Q: Which surface of the target does the binder cover?

The target is a head-tail adaptor protein from an Omnitrophica bacterium: MAVQELLMDIGSLRHQVRLETPTTTADGEGGYTTTWALLGVVYAAIEPATQRSLERLVANAVSSDASHVVTVRYLDGVTTKTRVLFLGRVLNVVGIQNVEERNEILRLACTEQVS

The starting binder is a nanobody: QVQLQESGGGLVQPGGSLRLSCAASGDVRSLLLTGWYRQSPGKQRELVATIFNSGATDHVYSVKGRFTISRENAKNAWYLQMNSLKPEDTGVYYCHAFTERREESWGQGTQVTVSS

A: It covers strands bearing the target's Gln16, Arg18 and Val41, plus loops around Leu75 and Gly88. Numbering is sequential along each chain, not an antibody scheme. All structures and outcomes here are computed predictions, not assay results. Each trial changes the binder and is compared with the template, the best design so far.

Q: Where does Asp58Pro/Phe98Ile land relative to the starting template?

A: Below it, in the predictions. In CDR2, Asp58 forms a salt bridge with the target's Arg18 and a hydrogen bond to its Gly88 backbone; proline can do neither. In CDR3, Phe98 lies against the target's Leu38, Gly40 and Val41. The variant has no reliable placement, and either change could be responsible.

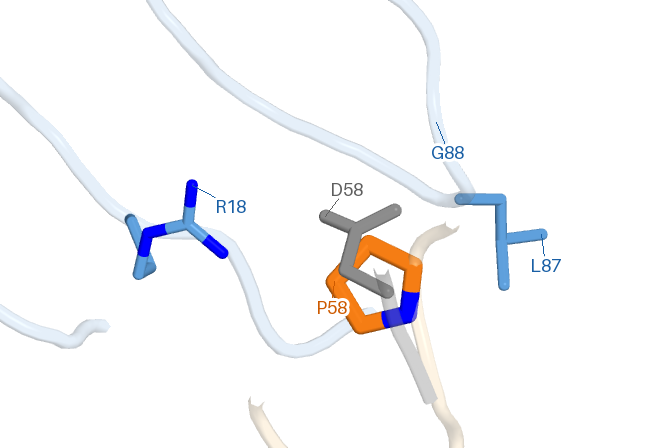
Asp58Pro, overlaid on the earlier pose near target Arg18, Leu87 and Gly88, with the old side chain gray, the new one orange and target residues blue. Each close-up shows one of several predicted models, with close polar atoms joined by dashes; the text counts only contacts that most of the models share.

Q: With Leu33Val/Glu100Arg, should we expect improvement?

A: Yes, improvement is expected, and both carry forward. In CDR1, the shorter Val33 keeps the target's Val41 but leaves its Arg18, which now hydrogen-bonds to framework Tyr37 and touches framework Leu47. Asp58 loses its salt bridge but gains a hydrogen bond to the target's Leu87 backbone, while Phe98 loses Val41. Position 100 in CDR3 has no lasting contact either way. Neither change can be credited alone.

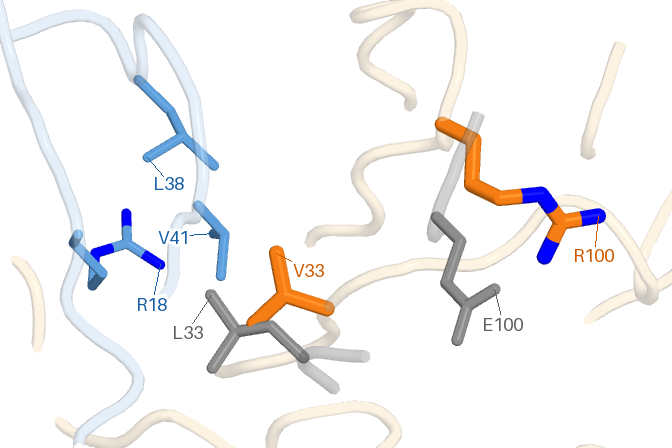
Leu33Val/Glu100Arg, with target Arg18, Leu38 and Val41.

Q: Might Asn53Asp bind more poorly?

A: Yes, far poorer binding is expected. Asn53 in CDR2 hydrogen-bonds to the target's Gln16, and the variant finds no dependable pose. Aspartate can also accept hydrogen bonds, so the contacts leave this unexplained.

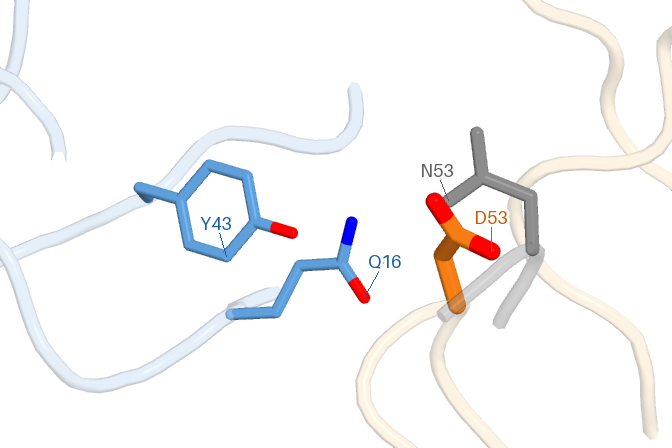
Asn53Asp, with target Gln16 and Tyr43.

Q: After Phe52Leu, is binding tighter or weaker?

A: Much weaker, the predictions say. Phe52 in CDR2 spreads across the target's Gln16, Val17, Arg18 and Val41. Leucine is hydrophobic too, but probably cannot replace that broad, flat ring, and no convincing complex emerges.

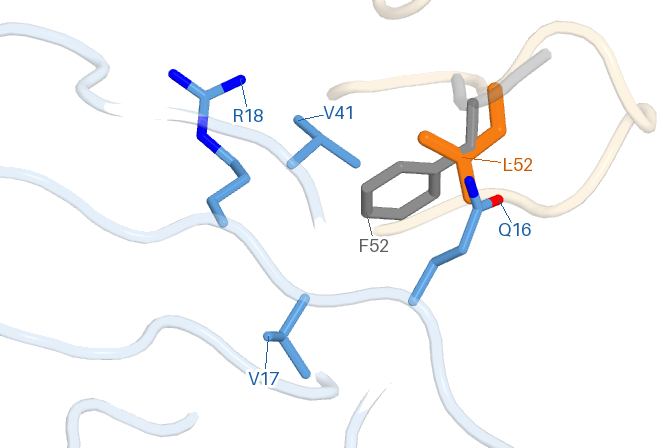
Phe52Leu, overlaid on the earlier pose, with target Gln16, Val17, Arg18 and Val41.

Q: Is Phe52Tyr favourable?

A: No, it is predicted to be strongly unfavourable, with no settled pose. The ring remains, so aromatic character is not enough. The added hydroxyl may lack room or a partner on that patch.

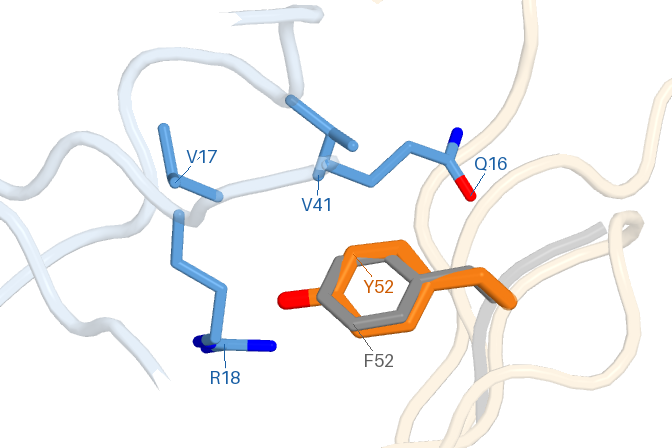
Phe52Tyr, overlaid on the earlier pose, with target Gln16, Val17, Arg18 and Val41.

Q: Where does Phe52Val/Ser54Gly land?

A: Far below the template in predicted binding, and its placement is uncertain. Valine is much smaller than the ring, while glycine removes the hydroxyl from CDR2's Ser54, which hydrogen-bonds to the target's Gln16. Either loss could matter.

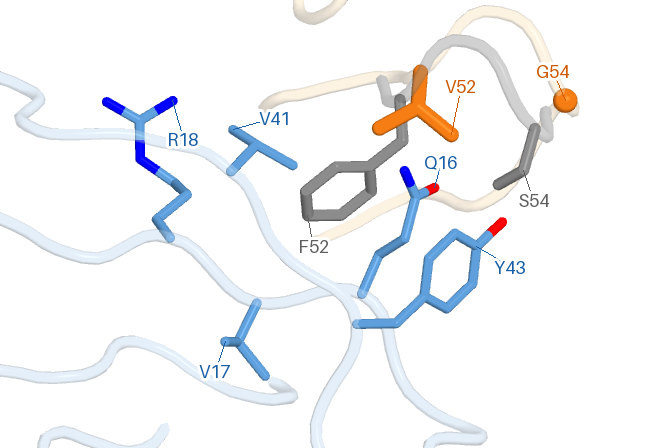
Phe52Val/Ser54Gly, overlaid on the earlier pose, with target Gln16, Val17, Arg18, Val41 and Tyr43.

Q: Should we expect Leu32Ile/Phe52Tyr to improve the binder?

A: No, expect a steep decline, with no trustworthy pose. Leu32 in CDR1 rests against the target's Val41, and isoleucine moves its branch point. Since Phe52Tyr alone already fares badly, this says little about isoleucine.

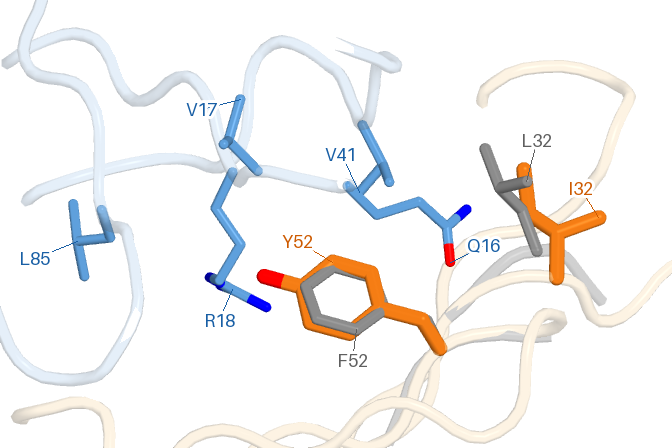
Leu32Ile/Phe52Tyr, overlaid on the earlier pose, with target Gln16, Val17, Arg18, Val41 and Leu85.

Q: Might Leu32Tyr weaken binding?

A: Yes, much weaker binding is expected, and the variant cannot be placed reliably. A large ring with a polar tip may fit poorly where leucine meets the target's Val41.

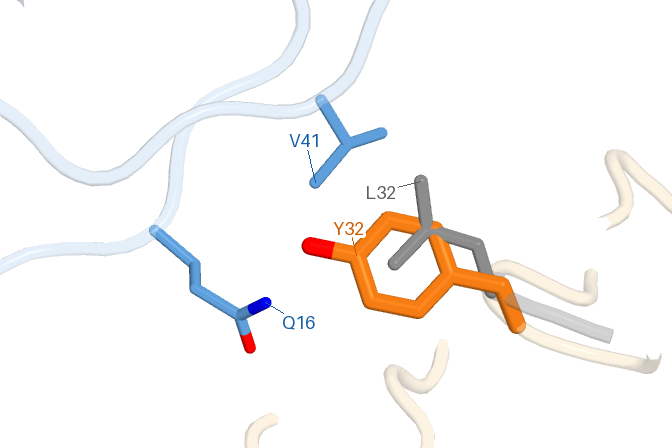
Leu32Tyr, overlaid on the earlier pose, with target Gln16 and Val41.

Q: After Val33Ala, does the binder hold more or less tightly?

A: More tightly, as modelled, and this becomes the template. Alanine still touches the target's Val41, and the binder's Phe98 regains its contact there. The smaller side chain plausibly lets its neighbours settle closer.

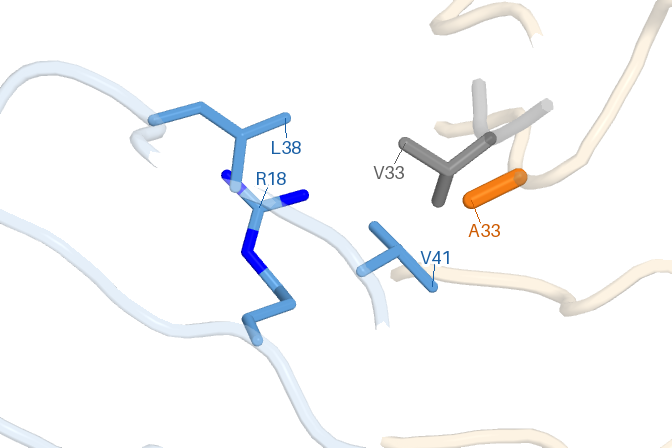
Val33Ala, with target Arg18, Leu38 and Val41.

Q: Is Phe52Leu/Asp58Leu favourable?

A: No, the prediction is strongly unfavourable, with no clear pose. Asp58 touches the target's Leu87 and hydrogen-bonds to the Leu87 and Gly88 backbone, bonds a leucine side chain cannot make. But Phe52Leu alone was damaging earlier, so Asp58Leu's share is unknown.

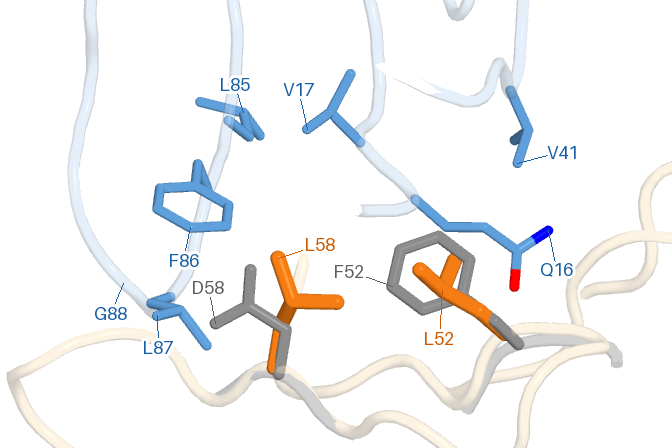
Phe52Leu/Asp58Leu, overlaid on the earlier pose, with target Gln16, Val17, Val41 and Leu85 through Gly88.

Q: Where does Asn53Asp land on the present template?

A: Above it in predicted binding, and it carries forward. Asp53 keeps the hydrogen bond to the target's Gln16. The earlier trial differs only in having Val33 instead of Ala33, so the effect appears to depend on that position, though the contacts do not show why.

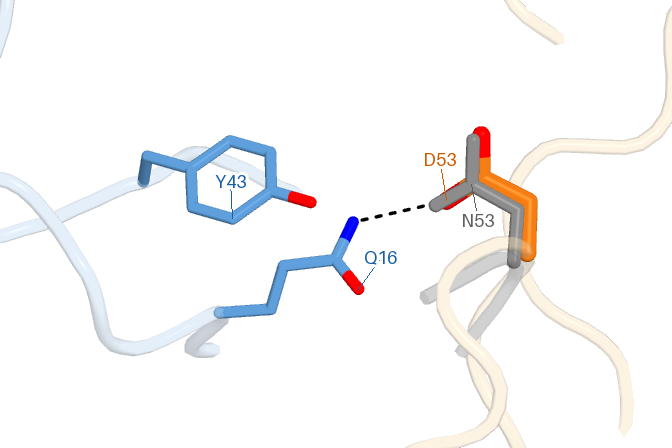
Asn53Asp, with target Gln16 and Tyr43.

Q: With Phe52Met/Thr57Ile, should we expect improvement?

A: No, expect a large decline. Methionine reaches the target's Gln16, Arg18 and Val41 but misses Val17. The binder's Ala33 loses Val41, and its Thr50 loses a hydrogen bond to Arg18. Position 57 in CDR2 only grazes the target's Leu87 either way, so the missing ring is the likelier cause.

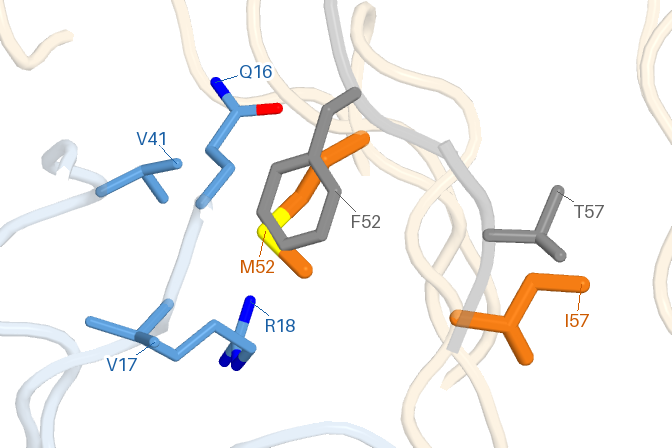
Phe52Met/Thr57Ile, with target Gln16, Val17, Arg18 and Val41.

Q: Might Thr99Asp bind more poorly?

A: No, predicted binding is similar, and the template stays. Neither residue at this CDR3 position makes sustained contact with the target.

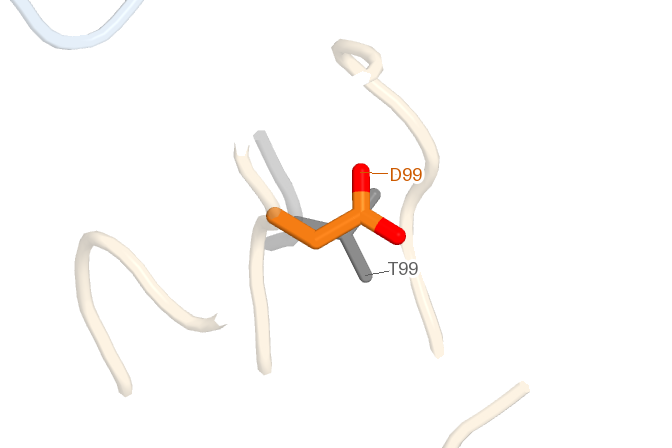
Thr99Asp, with no target residue close enough to draw.

Q: After Thr99Asp/Glu104Asp, is binding tighter or weaker?

A: Tighter, the predictions suggest, and both carry forward. Position 99 stays clear of the target, and position 104, also in CDR3, only brushes its Leu38 before and after. With Thr99Asp neutral alone, the gain points to Glu104Asp or the pairing. The contacts offer no explanation.

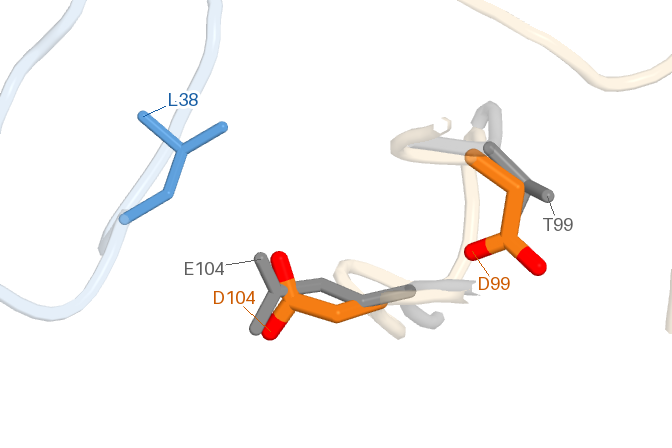
Thr99Asp/Glu104Asp, with target Leu38.

Q: Is Thr50Gln/Arg102Leu favourable?

A: No, it is computed to be strongly unfavourable, leaving the pose unresolved. Thr50 in CDR2 touches and hydrogen-bonds to the target's Arg18, where glutamine may be too long. Arg102 in CDR3 lies against the target's Leu75, and leucine has less reach. Their effects cannot be separated.

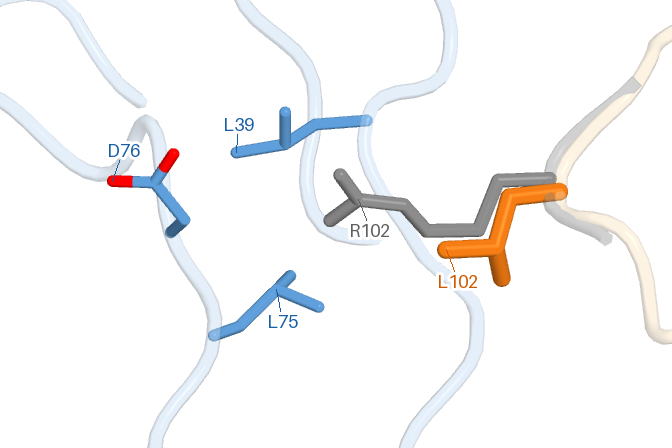
Arg102Leu, overlaid on the earlier pose, with target Leu39, Leu75 and Asp76.

Q: Where does Asp104Ala land?

A: Far below the template in predicted binding, with no credible pose. Slight contact with the target's Leu38 hardly accounts for that. The carboxylate may instead help shape CDR3.

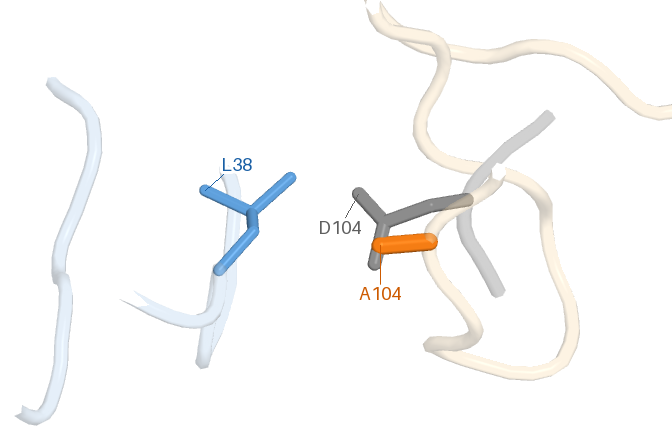
Asp104Ala, with target Leu38.

Q: Which design is best overall?

A: The one carrying Leu33Ala/Asn53Asp/Thr99Asp/Glu100Arg/Glu104Asp. It is predicted to bind far better than the start, with a confidently modelled interface.

Its sequence is: QVQLQESGGGLVQPGGSLRLSCAASGDVRSLLATGWYRQSPGKQRELVATIFDSGATDHVYSVKGRFTISRENAKNAWYLQMNSLKPEDTGVYYCHAFDRRREDSWGQGTQVTVSS

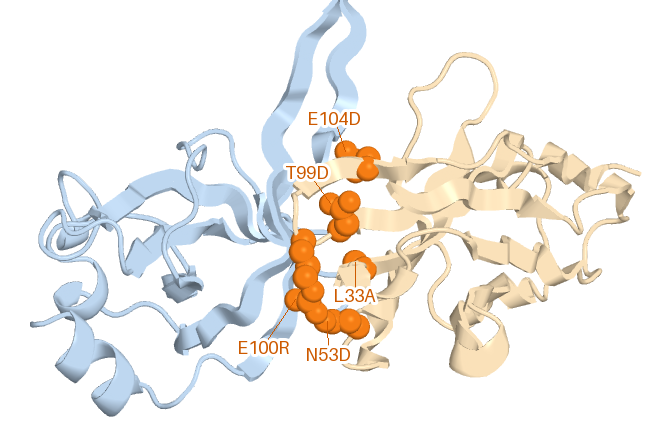
The final complex, with the target pale blue, the binder pale orange and side chains that differ from the start as orange spheres.

Q: What does this target want from a binder?

A: The predictions favour hydrophobic cover around the target's Val41, supplied by the binder's Phe52, Leu32, Phe98 and a small Ala33. Polar partners surround it: Asp53 and Ser54 for the target's Gln16, Tyr37 and Thr50 for its Arg18, and Asp58 for its Leu87 and Gly88 backbone. Of these, only position 53 is varied alone, so the others rest mainly on modelled contacts. Aspartate is also favoured at 104, alongside Asp99.

The predictions argue against replacing Phe52, even with tyrosine, and against tyrosine at 32, alanine at 104, or Asp53 combined with Val33.